Recognition of a Granulicella acetyltransferase by a minibinder

A protein surface that mixes nonpolar and charged groups poses a double problem: a partner must shield the hydrocarbon from water while leaving the charges solvated or paired. The site considered here, on the [ribosomal protein bS18]-alanine N-acetyltransferase of Granulicella, is such a surface. A helix displays alanine, valine, methionine and leucine, with arginines, glutamates and exposed strand backbone around them.

Target sequence: MVVFTIRAAGVDDLAGIMLLQSTCLQVVDWSEGLWTHLLKESVNGGSLRRVWVAEADGTVVGFLAQAGVAGIADLEMVVVSGAVRGEGIGRALCVQAMLWAQERGATSMELEVRASNEVALRLYESLGFERQGVRREYYRDPVEDAVLMSAML

Starting minibinder, 74 residues: GRFIMELLKTKPLNPKQGKKEFALLQVPKLEQDPEFYDPNEKNYFLVGYDSKGDPVELIPFIKKEDALEELRKR

Here is the predicted structure of the unmutated complex.
């Protein structure tokens, strides 16, 4: 059993986040500059924009970035270390994100996910997300459809 | 679908001020395929709040009893 805690990301998490991002070949890489900006907003309590980390034994083992406008939250990126997958880290990150968005007045959360990512699809469905549509050839490397999902908060 | 949670217990930071410091929530499994049941799924969450009342920390548990014990320590 892996014991972990979800907490708000701070600027000192930049290196851990960048390292985890680099291990995910099918994720769009956000630049160091973008991450630096987002982590400063997370520390300063930006509106619906927030970054969360999962920490086990002092190590960042997962993260989630969220945003939103006009009461609609957007789950932008979720990454979990391959070494600790299957321990509920992705689900806990999502629960934290949904709770925070709800407290900030969001009435729904939306996301896109690769159509082949059955693990993520089941995870999101377990939290009340439902499939809303498909965006053809949305992803690259490889080219793949996105499933659009939303949940009411 | 709707994100569903049940508030099970709170532990306020200062009872006279009414601010919550920690809450125990249950997030139930929704529409799960029974062939993929995971008895070790963590559905109990101890949530910490900051002084503004925002949820800023979350600790997951498989068992309600373990989450309640952690809450007592806080």
């Amino acid at each position: 059993m892996v014991v972990f805690t979800i907490r708000a990301a701070g600027v000192d998490d930049l290196a851990g986040i960048m390292l985890l991002q680099s291990t995910c070949l099918q994720v769009v890489d956000w630049s160091e500059g973008l991450w630096t900006h987002l982590l400063k907003e997370s520390v300063n309590g930006g509106s619906l924009r927030r970054v969360w980390v999962a920490e086990a034994d002092g190590t960042v083992v997962g993260f989630l970035a969220q945003a939103g406008v006009a009461g609609i939250a957007d789950l932008e990126m979720v990454v979990v270390s391959g070494a600790v997958r299957g321990e509920g880290i992705g689900r806990a990150l999502c629960v934290q994100a949904m709770l925070w968005a709800q407290e900030r007045g969001a009435t729904s959360m939306e996301l896109e996910v690769r159509a082949s990512n059955e693990v993520a699809l089941r995870l999101y469905e377990s939290l009340g997300f439902e499939r809303q549509g498909v965006r053809r050839e949305y992803y690259r490397d490889p080219v793949e459809d996105a499933v659009l999902m939303s949940a009411m908060l | 679908g709707r994100f569903i949670m049940e508030l099970l217990k709170t532990k306020p930071l200062n009872p006279k001020q009414g601010k919550k410091e920690f809450a125990l929530l249950q997030v139930p499994k929704l529409e799960q395929d029974p062939e993929f049941y995971d008895p070790n799924e963590k559905n109990y969450f101890l949530v910490g709040y900051d002084s503004k009342g925002d949820p800023v920390e979350l600790i997951p548990f498989i068992k309600k009893e373990d989450a309640l014990e952690e809450l007592r320590k806080r």

At the outset, binder F3, M5, L25, V27, F45 and V47 lie along the helix face bearing target V95 and L99. Binder residues P55 to P60 run beside that helix and the target's first strand, while binder E41, K42 and N43 form a polar group near target E87 and R91.

All structures and binding outcomes here are computed predictions, and none has been measured. Each mutant is made from the baseline, the best design so far, and is compared with it. Substitutions are always in the binder.

Mutant 1. The predicted affinity of the L24->R, K29->F variant decreases sharply. In the baseline, binder L24 makes no lasting contact and K29 only grazes target R91 and S126. The mutant cannot be placed reliably on the target. Such sparse contacts do not explain the loss, and neither substitution can be singled out.

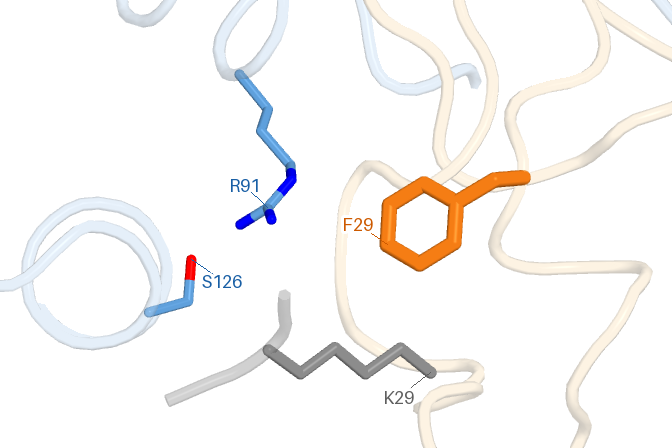
K29->F is overlaid on the baseline pose near target R91 and S126, with the old side chain gray, the new one orange and target residues blue. Dashes in these pictures mark polar contacts in a single prediction; some don't hold up in repeat predictions, and the text doesn't count them.

Mutant 2. What is modeled here is L25->F with L58->K, and it appears to impair binding severely. Binder L25 rests on target L99, while L58 forms a backbone hydrogen bond with target I6 and nestles among I6, A92, V95 and Q96. No dependable binding mode emerges for the mutant. Burying a lysine charge in this largely nonpolar recess is a plausible cost, although the bulkier phenylalanine may contribute.

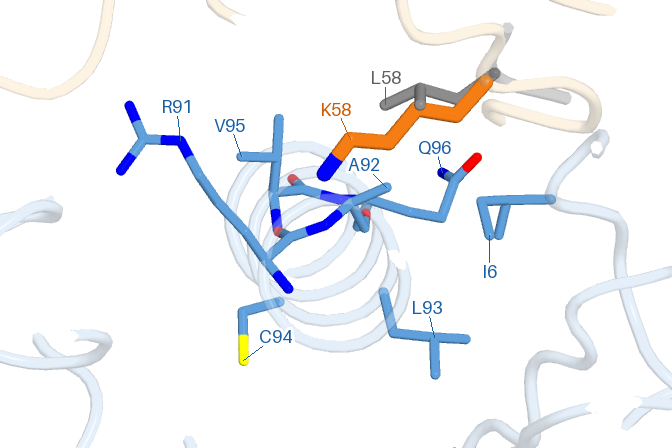
L58->K is overlaid on the baseline pose among target I6, A92, V95, Q96 and their neighbors.

Mutant 3. Due to P60->M, the predicted interaction is badly undermined. Binder P60 sits against target F4 and A92, and with methionine there the complex has no well-defined arrangement. Proline is compact and restricts its own backbone, so a long, flexible replacement may sacrifice both fit and strand geometry.

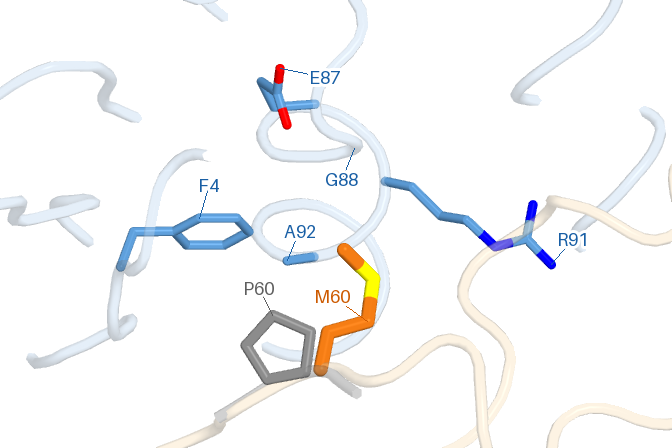
P60->M is shown with target F4, E87, G88, R91 and A92.

Mutant 4. There is reason to expect that P55->V makes binding much weaker. Binder P55 lies against target L99, W100 and E103, and its backbone hydrogen-bonds to target Q96. Valine only brushes this patch and loses the hydrogen bond. Since the two residues are similar in size and both nonpolar, the shape of the ring and the loop conformation it imposes probably matter.

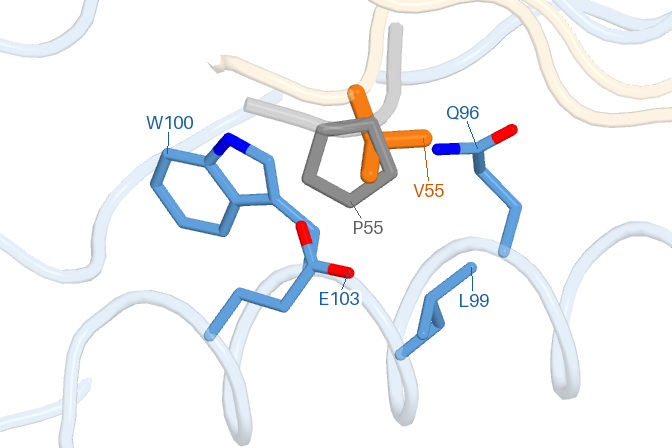
P55->V is shown with target Q96, L99, W100 and E103.

Mutant 5. Against the baseline, the Q32->R, N43->L variant loses on predicted affinity. Binder N43 hydrogen-bonds to target R91, which a leucine side chain cannot do. Binder Q32 has no steady partner in the baseline, and arginine there brings a positive charge close to the same R91. The lost bond, the repulsion or both could be responsible.

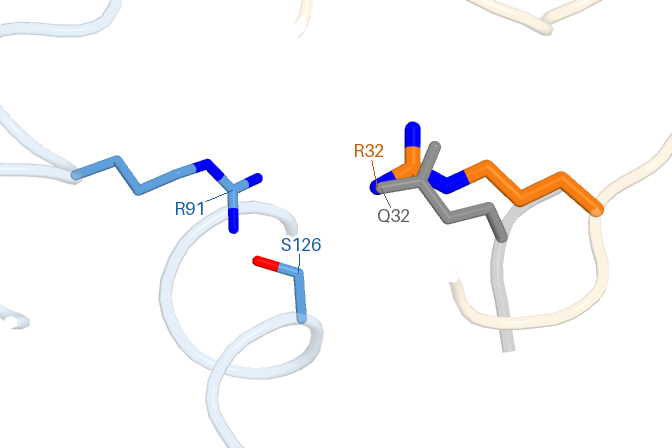
Q32->R is shown near target R91 and S126, with the old binder overlaid on the new pose.

Mutant 6. Against the baseline, E31->D with E41->P likely ties on binding. Binder D31 just reaches target E125. Proline removes the salt bridge and packing between binder E41 and target R91, while the backbone of binder K42 gains a hydrogen bond to that arginine. The salt bridge is apparently dispensable, perhaps because the new bond compensates. Neither substitution is retained.

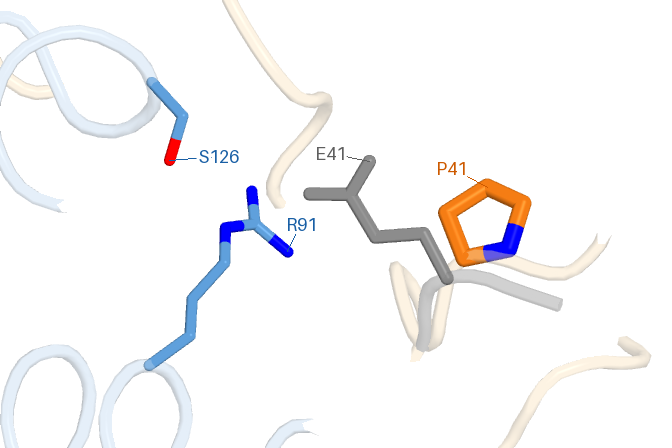
E41->P is shown with target R91 and S126.

Mutant 7. The computed affinity of the K42->Y, N43->G variant decreases. Binder K42 offers target E87 a salt bridge and a hydrogen bond. Tyrosine gives these up, although it still meets target F4, reaches G88 and bonds to R91 through its backbone. Glycine removes the bond from binder N43 to target R91. The new contacts seem a poor exchange for the polar ones lost.

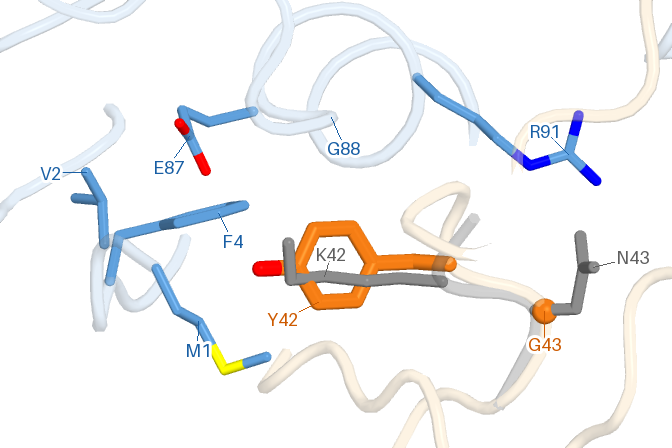
K42->Y and N43->G are shown with target M1, V2, F4, E87, G88 and R91.

Mutant 8. The model here combines K29->E, L58->M and P60->L, and binding appears greatly impaired. Binder K29 is peripheral, but L58 and P60 together cover target F4, I6, A92, V95 and Q96. The mutant finds no reliable placement. Both of those positions remain hydrophobic, which suggests that shape matters too, though the charge reversal at binder position 29 may share the blame.

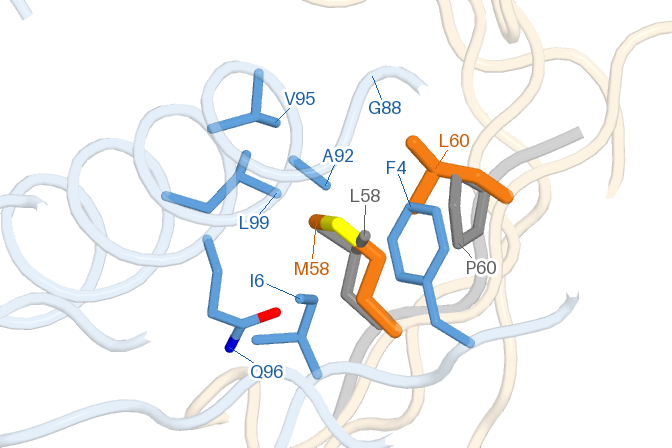
L58->M and P60->L are shown with target F4, I6, G88, A92, V95, Q96 and L99.

Mutant 9. With F3->K, the predicted interaction is essentially undisturbed. Binder F3 contacts target V95, M98, L99 and L153 and pairs with the backbone of M152, whereas lysine keeps only the L153 contact. Meanwhile binder I4 settles against target L127, and binder M5 against target M98. These neighbors may make up for the missing ring. The baseline is unchanged.

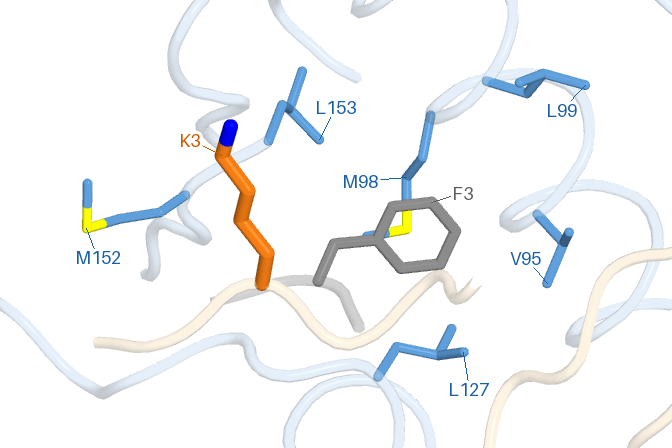
F3->K is shown with target V95, M98, L99, L127, M152 and L153.

Mutant 10. There is reason to expect that N14->D with L71->M makes binding stronger. Neither position has a steady contact with the target, before or after. Elsewhere, binder M5 takes over from V27 against target V95. An indirect effect on the fold is possible, but the contacts do not explain the gain. Both substitutions enter the baseline.

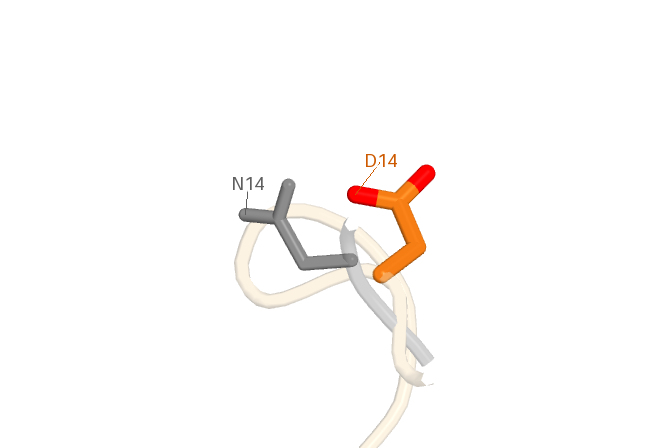
N14->D is shown, with no target residue near enough to draw.

Mutant 11. Against the new baseline, the G1->M, R2->L variant loses on predicted affinity. Binder G1 hydrogen-bonds to the backbone of target G128 and M152, and binder R2 to that of target L153. The mutant trades these bonds for side-chain packing, keeping the bond to target E130, and binder F3 slips off target V95. Exposed backbone is probably better served by polar partners than by added hydrocarbon.

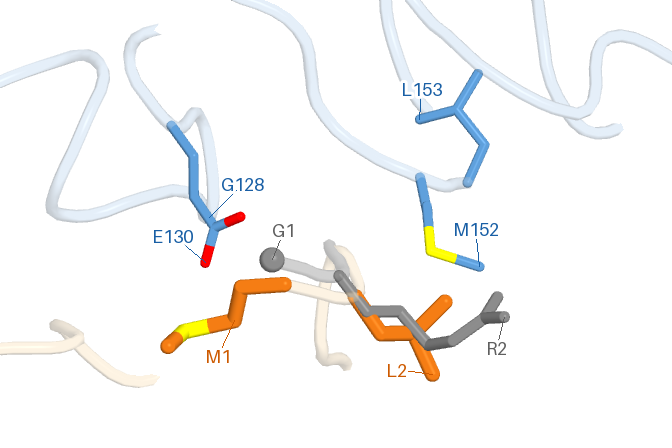
G1->M and R2->L are shown with target G128, E130, M152 and L153.

Mutant 12. The combination of F45->H, V56->I and E57->D likely loses to the baseline on binding. Histidine preserves the contacts of binder F45 with target A92 and V95, but sets a more polar ring on them. Binder position 56 stays marginal, and the shorter aspartate loses the packing of binder E57 against target T5. Either the polarity or the reduced reach could account for the decline.

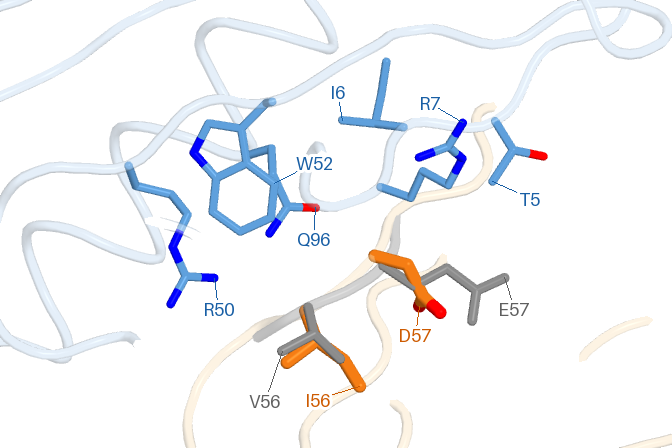
V56->I and E57->D are shown with target T5, I6, R7, R50, W52 and Q96.

Mutant 13. The modeled affinity of the P55->E, V56->S, E57->L variant decreases steeply. Binder E55 still touches target L99 and W100 and bonds to the W100 backbone, but it loses the bond to Q96 and approaches the like charge of E103. Binder S56 remains marginal and L57 keeps contact with target T5. Given mutant 4, the loss of proline is the likeliest cause, though it is not isolated here.

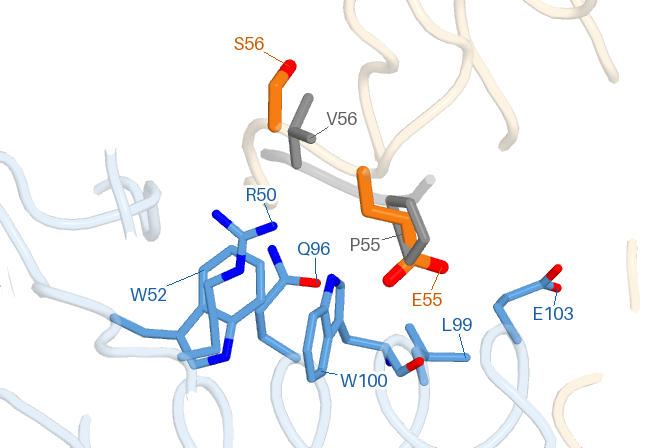
P55->E and V56->S are shown with target R50, W52, Q96, L99, W100 and E103.

Mutant 14. What is modeled in this case is F3->E with P55->G, and it appears to impair binding greatly. Glutamate abandons the nonpolar patch occupied by binder F3, and binder G1 loses its bonds to target G128, E130 and M152. Binder G55 retains the backbone bond to target Q96 but none of proline's packing. That bond seems insufficient when both rings are gone.

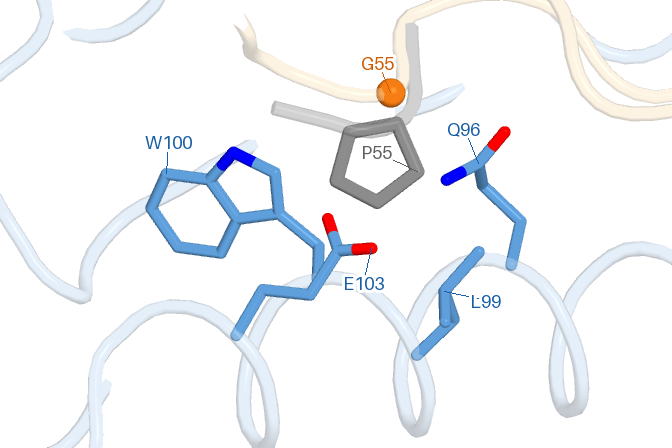
P55->G is shown with target Q96, L99, W100 and E103.

Mutant 15. Due to E41->Q and L58->F, the predicted interaction is severely undermined, and no trustworthy complex results. Glutamine lacks the charge that binder E41 pairs with target R91, but mutant 6 tolerates the loss of that pair. Suspicion therefore falls on the aromatic ring, which may be too broad for the space that binder L58 fills between target I6, V95 and Q96.

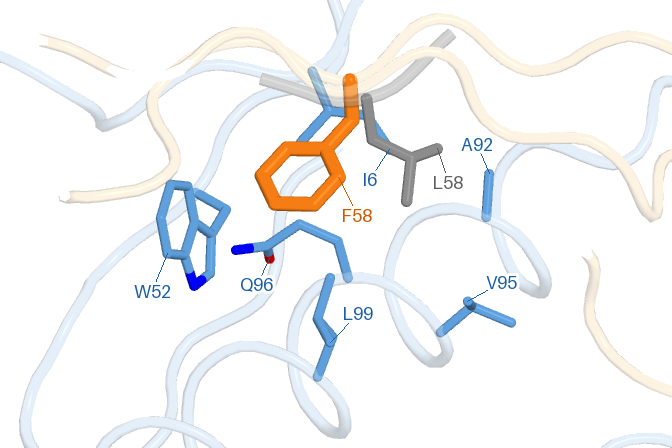
L58->F is shown with target I6, W52, A92, V95, Q96 and L99.

Mutant 16. P28->L can be expected to make binding stronger. Binder P28 has no steady contact, whereas leucine reaches target L99 as binder L25 leaves it. Binder Q32 now hydrogen-bonds to target R91 and the S126 backbone, and binder F36 meets target E125, although binder M5 and F45 release target V95 and A92 respectively. Removing proline may let the strand settle differently while adding a nonpolar partner for the helix. This mutant becomes the baseline.

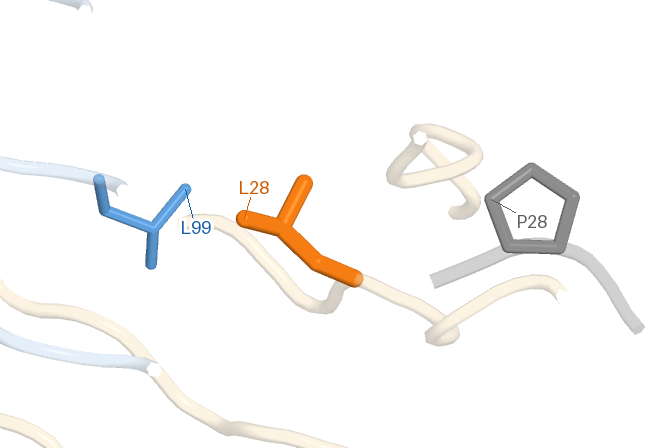
P28->L is shown beside target L99, with the old binder overlaid on the new pose.

Mutant 17. Against this baseline, the F3->V, V47->N, P55->I variant loses heavily on predicted affinity. Binder V3 reaches only target M98 and L127, and position 47 still merely skims target L99. Binder I55 lacks proline's contact with target W100 and its bond to Q96. The contacts newly made by binder L28 and Q32 also vanish. The result fits the other P55 replacements, although all three substitutions may contribute.

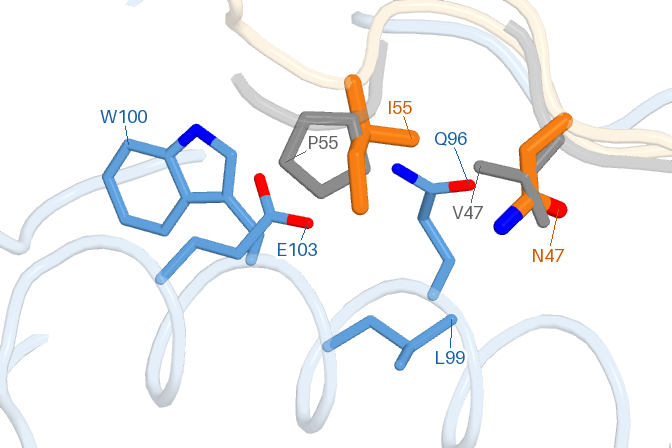
P55->I and V47->N are shown with target Q96, L99, W100 and E103.

Mutant 18. Against the baseline, E6->K with E21->G likely loses on binding by a wide margin. Neither position engages the target in either form. Yet binder L28 yields target L99 to binder L25, and binder Q32 loses its bonds to target R91 and S126. The interface partly reverts to its earlier arrangement, for reasons the contacts do not reveal.

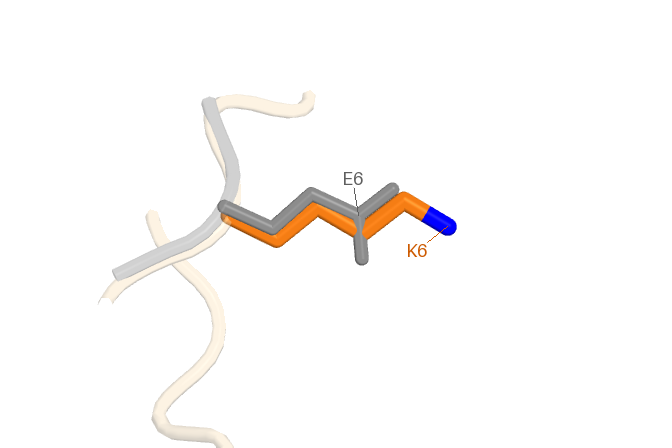
E6->K is shown, with no target residue close enough to draw.

Mutant 19. The predicted affinity of the E6->K, S51->A, R74->Q variant increases. None of these positions makes a steady contact before or after, but binder M5 regains target V95 and binder L30 comes to rest on target L127. This added nonpolar packing may underlie the gain. E6->K also occurs in mutant 18, so it cannot be judged alone. All three substitutions are retained.

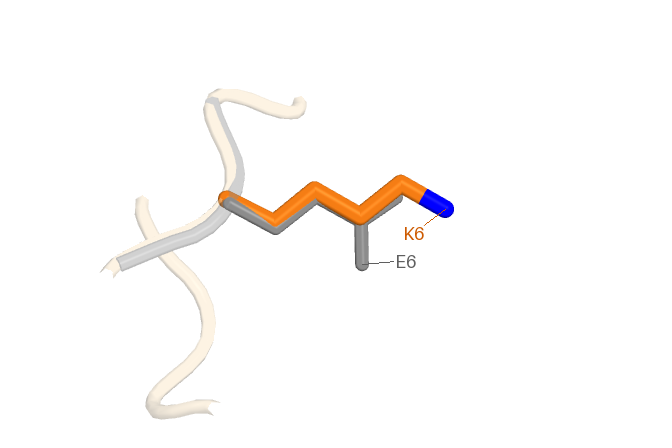
E6->K is shown in this mutant, with no target residue within drawing range.

Mutant 19 is the best design overall and is predicted to bind far better than the starting minibinder. It carries N14->D and L71->M, then P28->L, and finally E6->K, S51->A and R74->Q.

Final sequence: GRFIMKLLKTKPLDPKQGKKEFALLQVLKLEQDPEFYDPNEKNYFLVGYDAKGDPVELIPFIKKEDALEEMRKQ

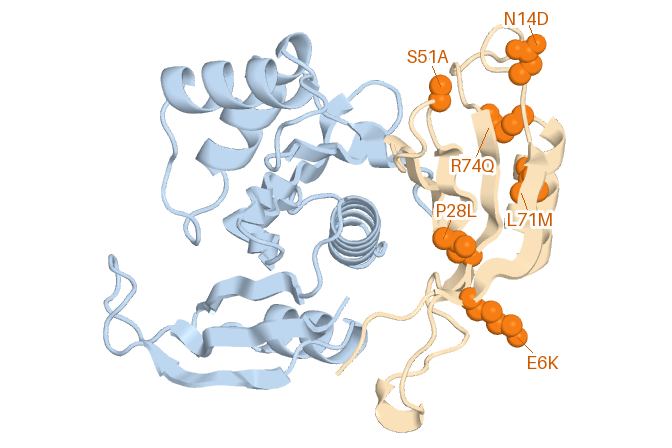
The final complex is shown with the target pale blue, the binder pale orange and the side chains that differ from the start as orange spheres.

The predictions favor a binder that covers the target helix from A92 to W100 with closely fitted nonpolar side chains. Proline is preferred at binder position 55, against target L99 and W100, and at position 60, against target F4 and A92. Leucine is preferred to proline at binder position 28, where it reaches target L99. Single substitutions support each of these choices. Leucine at binder position 58 and phenylalanine at 45 also appear favored, although the evidence comes only from combined substitutions.

Around this core, the predictions favor polar partners: binder Q32 and N43 for target R91, binder K42 for target E87, and binder G1 and R2 for the backbone at the target's C terminus. Binder F3 and E41 can each be replaced in some settings, and positions away from the interface can matter indirectly. The changes to avoid are replacing the two contacting prolines, putting charge or a different shape at binder position 58, placing like charges beside target R91 or E103, and trading peripheral hydrogen bonds for hydrophobic bulk.